The surface that the binder covered was mostly helical, a spread of leucines and valines interspersed with charged and polar side chains. It belonged to an MHD2 domain-containing protein from Sordariomycetes, and the design set against it was a 76-residue minibinder that made contact through two helices. All structures and binding effects described here were computed, not measured.

Target sequence: MDEPLRVLRRNLDFLSRALSAASLRRVWYEALYRLQDTLWNGVLVRQSFTALGAAQFAHDAGALLALVDRYLPAGSSALEPLRQGLRLLNLPSSSSAPAAGAGPTTMTLKEAADRAFASNEEARRLLEELGLEALTPTNARQILERRVENSESIGW

Starting binder: DRDRDRDRFRKRRRRRFSLRLKYFFFLANLNAKLAEFAKKASDIDDDEIDDAIDEFIDDLDDADDKIDKKLKKEIK

Modelled complex:
Amino acid sequence: MDEPLRVLRRNLDFLSRALSAASLRRVWYEALYRLQDTLWNGVLVRQSFTALGAAQFAHDAGALLALVDRYLPAGSSALEPLRQGLRLLNLPSSSSAPAAGAGPTTMTLKEAADRAFASNEEARRLLEELGLEALTPTNARQILERRVENSESIGW
Amino acid sequence: DRDRDRDRFRKRRRRRFSLRLKYFFFLANLNAKLAEFAKKASDIDDDEIDDAIDEFIDDLDDADDKIDKKLKKEIK
């Protein structure tokens, strides 16, 4: 994973010298939107994740997001849905991992799923409480059902 | 049930592996297209830059089919 990010950094450095700021932003925003679409529609909402798999995906995507934040702070909002989707995907399990040290204030996958599937209004309140306002109720349900714990719990 | 559970485990592992490869291949393709674009951008006029950006974007939009073909190849 590190090699593609090193190459991306070199390309960013070169383009920052070769292009006007406006052209660089256009190239990067378009590339970043497509990257997010690939990760979202090709990976995040179409696959099933264990806790380990969800953490691995968030770690890999997090390195990319950190690179983007370093070079395009104002552009980092283009990837905000992906950031928030990753946080939602990685909520702790209610059934397989004890919430040891997590305390009663930690939202679990089961609590989030119960609220997200109850209604659009409850899903919005859930997302507001978690600080995930770039996501829609539909996004939340798509993501939460990707965790295998929720599929078995809800029988889908 | 044990054989069925082992089959599900193998499928999930293969899917997670192919997902990481999809992200890797997309990022590698993005880097290749950025390098090509960077060479063009140093030699073209402002009037041509928007067309070059449109070509870059079109090349990225073609990537899904290419990546899916590579993933099928690697899974086998």

Each mutant was made from, and compared with, the best design so far, called the parent. Mutations were always in the binder, and target residues are identified as such.

The first mutant combined Phe24→Val in helix 1 with Ile57→Phe in helix 2. Phe24 had rested on target Pro4, and Ile57 on target Glu30. The pair was predicted to be strongly affinity-enhancing, and this mutant became the parent. Val24 met target Met1, while the new ring spread across target Val27, Glu30, Ala31 and Arg34, as neighboring binder residues lost contacts there. That broad packing probably helped, although neither mutation was tried alone.

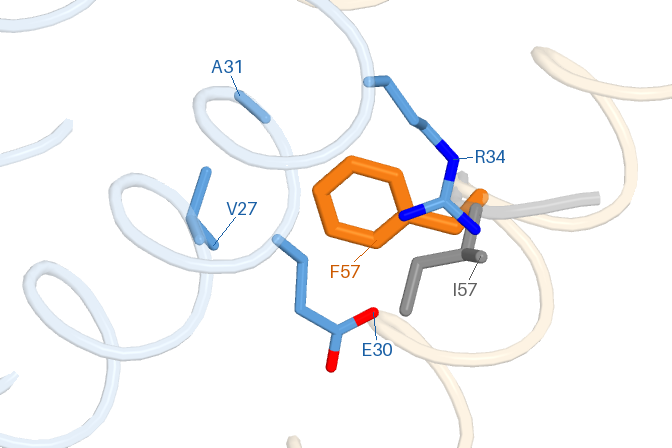
Ile57→Phe beside target Val27, Glu30, Ala31 and Arg34, with the old side chain gray, the new one orange and target residues blue. The close-ups each come from a single predicted structure, whose polar contacts are dashed; the discussion ignores those that don't recur across predictions.

Next came Arg20→Val and Leu30→Ala. Arg20 had formed a salt bridge with target Asp60, and Leu30 had lain against target Leu8. The modelled grip was far looser than before. The binder could not be placed reliably, but removing a charge pair and a hydrophobic contact together was a plausible cause.

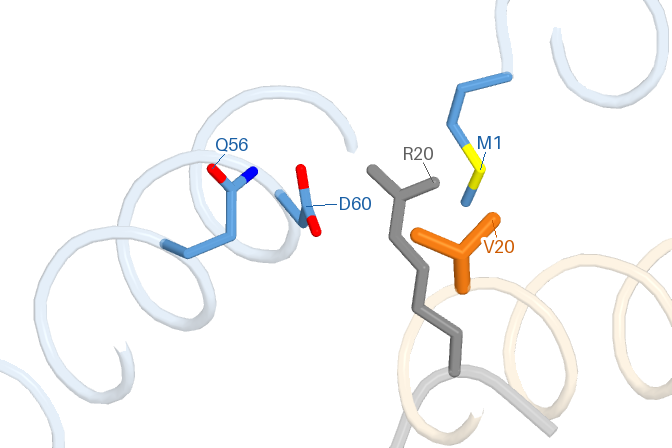
Arg20→Val near target Met1, Gln56 and Asp60.

Leu19→Trp, Leu27→Ile, Leu30→Arg and Leu34→Phe changed a stripe of leucines along helix 1. In order, these had touched target Val43 and Gln47, Pro4 and Leu5, Leu8, and Asn11 and Leu12. Judged against the parent, the predicted hold was far looser. Trp19 and Phe34 found additional partners, but Ile27 lost target Leu5, and Arg30 traded its packing for hydrogen bonds to target Thr38 and the backbone of target Arg34. Binder Phe26 also left target Arg34 and Leu35, suggesting that the new contacts came at the expense of the existing fit.

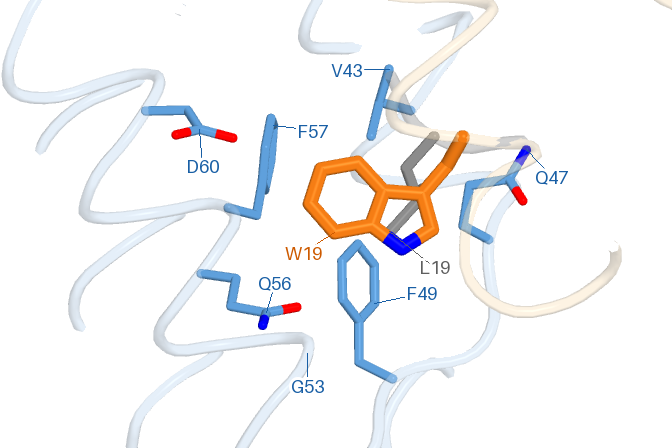
Leu19→Trp among target Val43, Gln47, Gln56 and Phe57.

Arg20→Lys and Asp61→Glu kept the charges of two residues that bridged to target Asp60 and Arg34, respectively. The computed interaction lost strength against the parent. Glu61 retained its salt bridge, whereas Lys20 found no stable partner. Lysine probably lacked the reach and hydrogen-bonding geometry of arginine's guanidinium group.

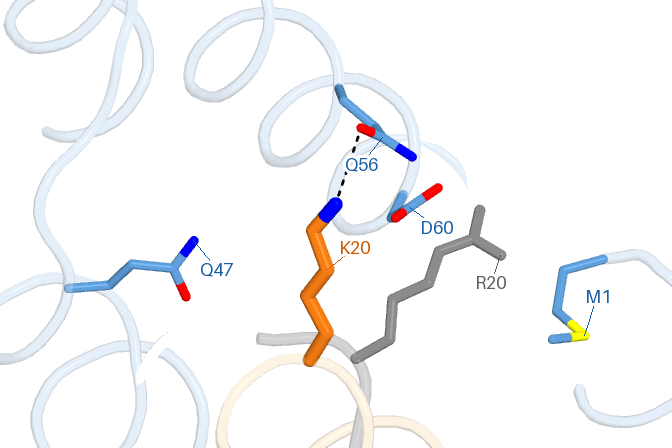
Arg20→Lys near target Gln47, Gln56 and Asp60.

Another mutant carried Leu19→Ile, Ala35→Asp, Ala38→Gly and Asp68→Gln. Leu19 had contacted target Val43 and Gln47, Ala35 had grazed target Asn11, Ala38 had sat against target Phe14 and Leu15, and Asp68 had no lasting partner. The set was predicted to be affinity-enhancing and was carried forward. The mutated residues gained no partners, and Gly38 nearly lost its own. However, binder Tyr23 now reached target Val43 and Phe57 and hydrogen-bonded to target Asp60, so the benefit may have been indirect.

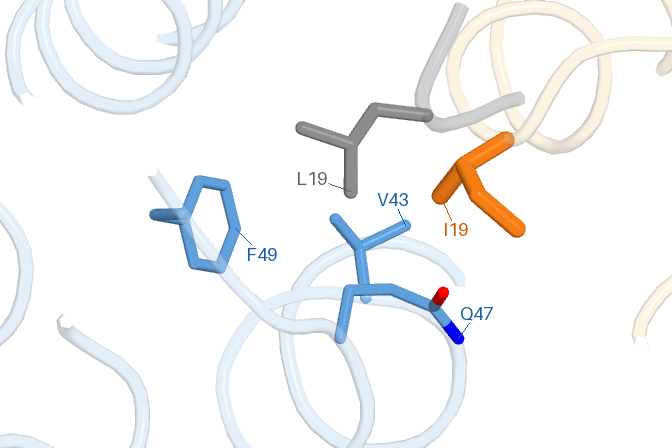
Leu19→Ile beside target Val43, Gln47 and Phe49.

Phe26→Met and Asp54→Glu altered a ring lying on target Arg34 and Leu35 and a carboxylate paired with target Arg26. The predicted grip was looser than before. Met26 moved to target Thr38 and Leu39, Glu54 lost the salt bridge, and binder Tyr23 gave up its recent gains. Either mutation could have been responsible, but once again keeping a charge did not keep its pairing.

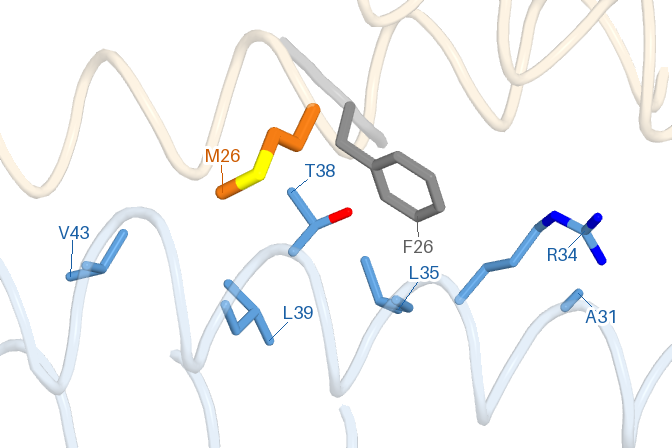
Phe26→Met among target Arg34, Leu35, Thr38 and Leu39.

Arg15→Asn and Ser18→Ile changed two helix 1 residues that had made no consistent contact with the target. Judged against the parent, the modelled hold was firmer, and both mutations were kept. Asn15 brushed target Ile154, Gly155 and Trp156, Ile18 stayed unengaged, and binder Arg12 gained target Thr50. A smaller, neutral residue may have accommodated the target's C-terminal tail better, though such light contacts explained little.

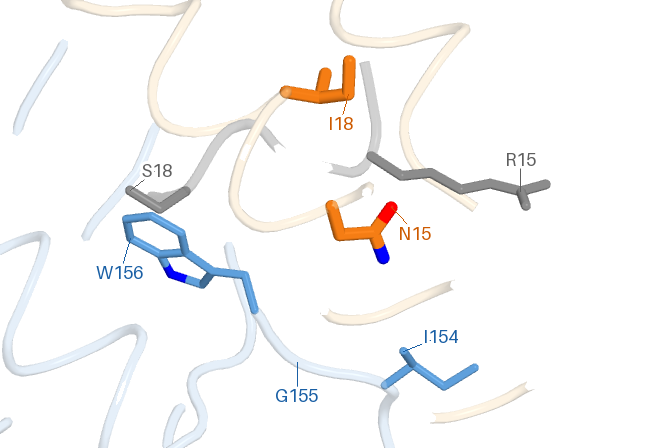
Arg15→Asn and Ser18→Ile with target Ile154, Gly155 and Trp156, the old binder laid onto the new pose.

Asn31→Leu, Asp54→Val, Phe57→Leu and Ile75→Val came together. Asn31 had hydrogen-bonded to target Asn11 and the backbone of target Pro4 and Leu8. Asp54 had paired with target Arg26, binder Phe57 had covered the patch from target Val27 to Arg34, and Ile75 had skimmed target Gln47. The predicted interaction lost a great deal of strength, and no dependable arrangement emerged. Leucine and valine could not supply the polar bonds they replaced, which likely contributed, as may the missing ring.

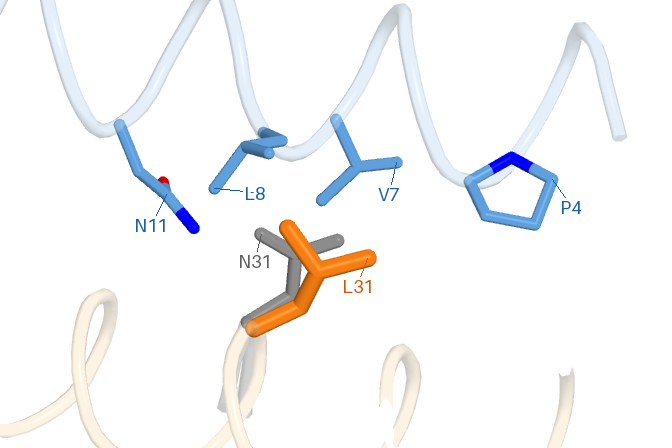
Asn31→Leu beside target Pro4, Val7, Leu8 and Asn11.

Leu30→Phe and Asp35→Asn followed. In this parent, Leu30 rested on target Ala31 and Asp35 only grazed target Asn11. The pair was predicted to be affinity-lowering. Phe30 added target Leu8 and Asn35 remained marginal, but binder Asn31 lost a hydrogen bond to target Asn11. The bulkier ring may have disturbed its neighbor.

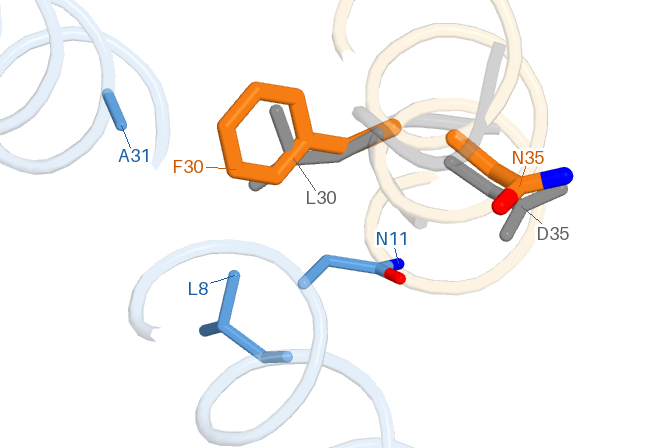
Leu30→Phe and Asp35→Asn near target Leu8, Asn11 and Ala31.

The next mutant held Tyr23→Phe, Leu27→Val, Ser42→Ala and Leu60→Pro. Tyr23 had packed widely and hydrogen-bonded to target Asp60, and Leu27 had touched target Pro4 and Leu64. Ser42 and Leu60 had just reached target Ala18 and Arg34, respectively. The computed grip was looser than before. Phe23 lacked the hydrogen bond, Val27 kept only target Pro4, and the binder shifted, lifting its Phe26 off target Arg34 and Leu35. Proline may also have distorted helix 2.

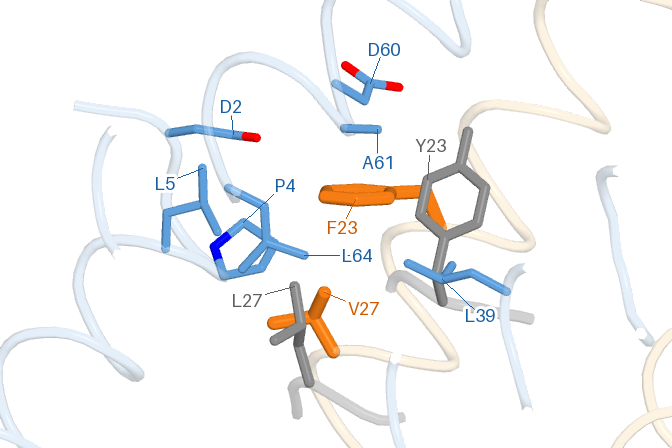
Tyr23→Phe and Leu27→Val among target Pro4, Leu39, Asp60 and Leu64.

Asn15→Ser and Leu27→Tyr replaced one residue brushing the target's tail and another touching target Pro4 and Leu64. Compared with the parent, the expected hold was looser. Ser15 drifted toward target Gln47 and Ser48, while Tyr27 contacted target Met1, Pro4, Leu5 and Leu35. The bulky, polar-tipped ring perhaps suited that greasy site poorly, or leaving the tail may have mattered.

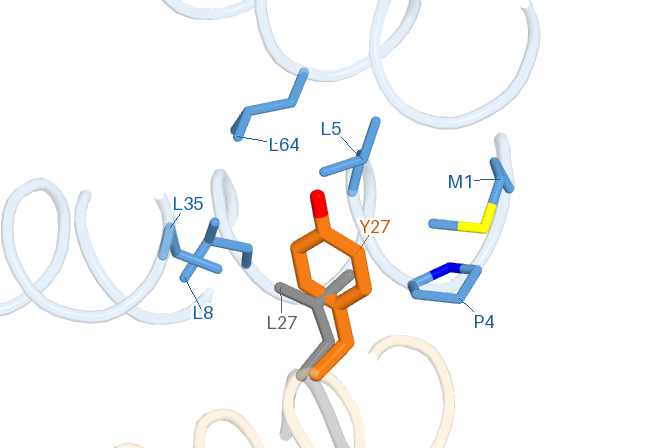
Leu27→Tyr among target Met1, Pro4, Leu5 and Leu35.

Lys11→Arg, Leu30→Thr, Leu34→Phe and Phe57→Thr spanned both helices. The old residues had touched, in order, target Ile154, Ala31, Asn11 and Leu15, and the patch from Val27 to Arg34. The modelled interaction lost much of the parent's strength. Phe34 packed more widely, but Arg11 disengaged, Thr30 hardly reached the target, and Thr57 kept only target Arg34. The small, polar threonines probably left hydrophobic surface poorly covered.

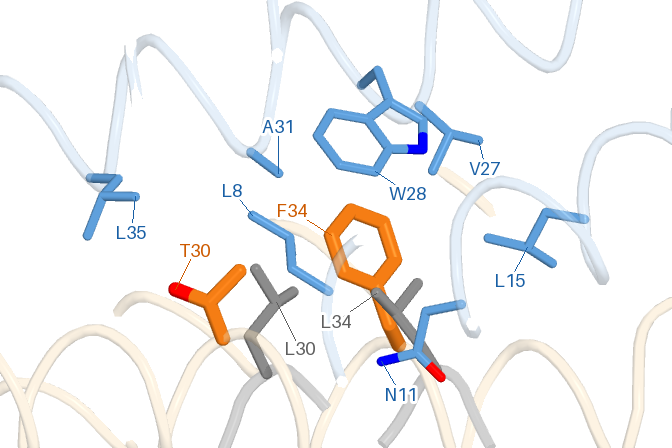
Leu34→Phe and Leu30→Thr among target Leu8, Asn11, Leu15, Trp28 and Ala31.

Asn31→Met and Asp50→Tyr replaced the amide bonded to target Pro4, Leu8 and Asn11 and a carboxylate paired with target Arg26. The pair was predicted to be severely affinity-lowering. The complex was too uncertain for contacts to be read, but the likely cost was again the loss of specific hydrogen bonds and a salt bridge.

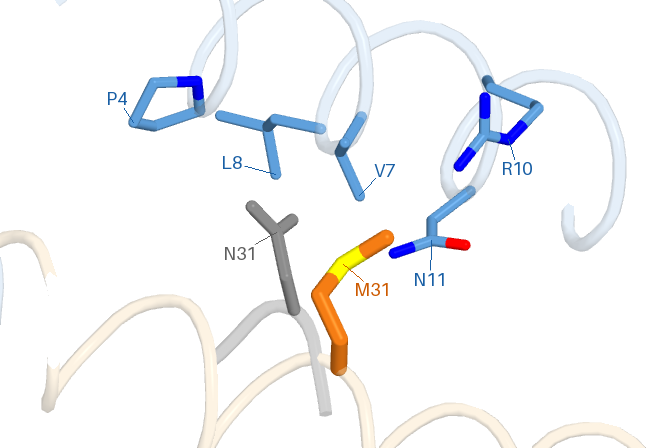
Asn31→Met near target Pro4, Val7, Leu8 and Asn11, the mutant laid onto the parent's pose.

Ile19→Ser and Leu34→Met came next. Ile19 had lain against target Val43, Gln47 and Trp156, and Leu34 against target Asn11 and Leu15. The predicted grip was looser than before. Met34 added target Leu8, but Ser19 lost target Trp156, and binder Arg12, Arg16 and Arg20 each lost a packing partner. Serine was probably too small and polar to support this region.

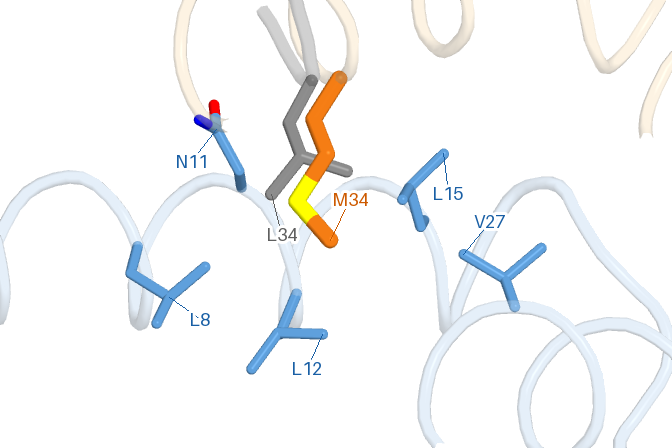
Leu34→Met beside target Leu8, Asn11 and Leu15.

Ile19→His and Phe57→Asn changed the same isoleucine, along with the ring covering target Val27, Glu30, Ala31 and Arg34. Judged against the parent, the computed hold was far looser. No trustworthy placement was found, plausibly because two separate hydrophobic contacts had turned polar at once.

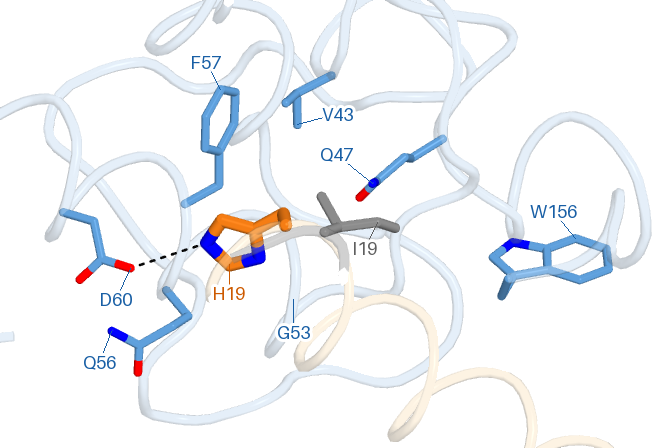
Ile19→His near target Val43, Gln47 and Trp156.

Arg20→Trp was paired with Leu27→Met. Arg20 had bridged to target Asp60 and leaned on target Gln56 and Trp156, while Leu27 had touched target Pro4 and Leu64. The predicted interaction lost strength against the parent. Trp20 reached only target Met1, and Met27 settled on target Pro4, Leu5 and Leu8. Losing the arginine's contacts seemed the likelier cost, even though binder Arg16 took over the salt bridge.

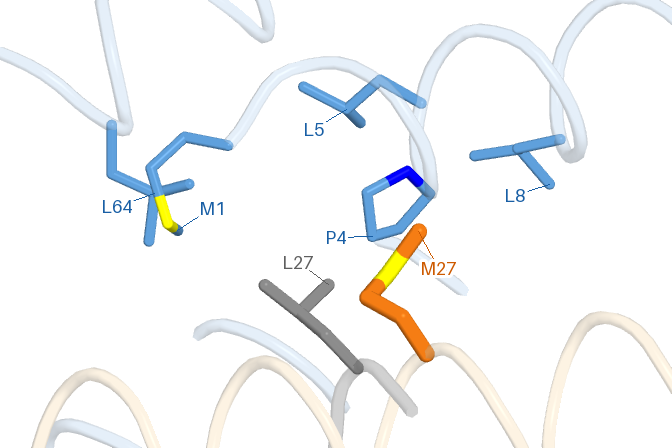
Leu27→Met among target Pro4, Leu5, Leu8 and Leu64.

Leu27→Met then appeared with Tyr23→Val. Leu27 had the same partners as before, and Tyr23 had contacted target Met1, Leu39, Val43 and Phe57 while hydrogen-bonding to target Asp60. This mutant was predicted to be affinity-enhancing and became the parent. Met27 again met target Pro4, Leu5 and Leu8, while Val23 kept only target Met1. Binder Lys11 gained target Gly155, and binder Arg12 gained target Leu52 and Gly53. A smaller residue near a flexible methionine may have let helix 1 settle differently, but neither mutation could be credited alone.

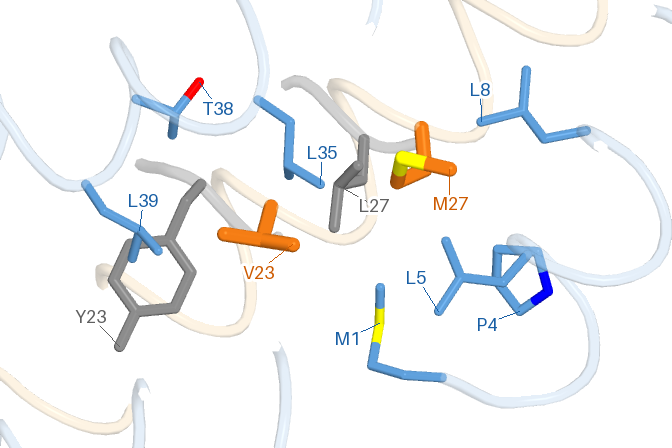
Tyr23→Val and Leu27→Met among target Met1, Pro4, Leu5, Leu8 and Leu39.

Lys11→Arg and Phe57→Ile were made in that parent. Lys11 had lain on target Ile154 and Gly155, hydrogen-bonding to the former's backbone, and binder Phe57 had covered its usual patch. The modelled grip was far looser than before. The binder shifted, Arg11 had no stable partner, and Ile57 touched only target Glu30, as in the starting design. Both losses probably contributed.

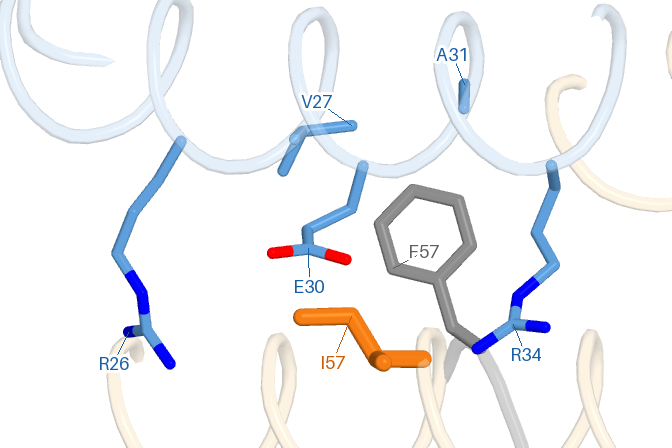
Phe57→Ile beside target Val27, Glu30, Ala31 and Arg34.

The best design overall was therefore the mutant that introduced Tyr23→Val and Leu27→Met. It inherited Arg15→Asn, Ser18→Ile, Leu19→Ile, Phe24→Val, Ala35→Asp, Ala38→Gly, Ile57→Phe and Asp68→Gln. Its interface was modelled with confidence, and it was predicted to bind far better than the start.

Final binder: DRDRDRDRFRKRRRNRFIIRLKVVFFMANLNAKLDEFGKKASDIDDDEIDDAIDEFFDDLDDADDKIQKKLKKEIK

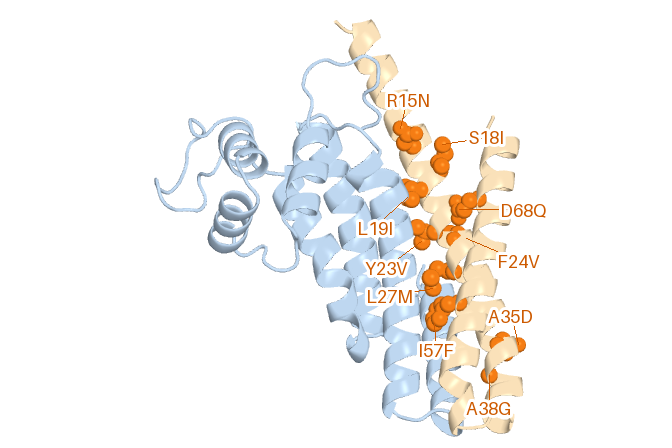
The whole final complex, with the target pale blue, the binder pale orange and side chains that differ from the start as orange spheres.

On helix 2, the predictions favored an aromatic ring at binder position 57, lying across target Val27, Glu30, Ala31 and Arg34. Every mutant that replaced it fared far worse, although always alongside other mutations. Around it, they favored aspartates at positions 50 and 54 facing target Arg26, and an acidic residue at 61 facing target Arg34.

On helix 1, they favored a hydrophobic stripe of Ile19, Val23, Phe26, Met27, Leu30 and Leu34, interrupted by Asn31, whose amide bonded to the target's first helix. Toward the binder's N terminus, Lys11, Arg12 and Asn15 engaged the target's tail. An arginine near target Asp60 was also preferred: Arg16 made that salt bridge in the end, yet every mutant lacking Arg20 had fallen behind.

The predictions went against mutants with polar residues at binder positions 19, 30 or 57, larger rings at 19, 27, 30 or 34, hydrophobic replacements for Asn31, or proline in helix 2. Because mutations always came in groups, these preferences remained inferences. Together they suggested that this surface rewarded side chains of suitable shape and reach more than added bulk or matching charge alone.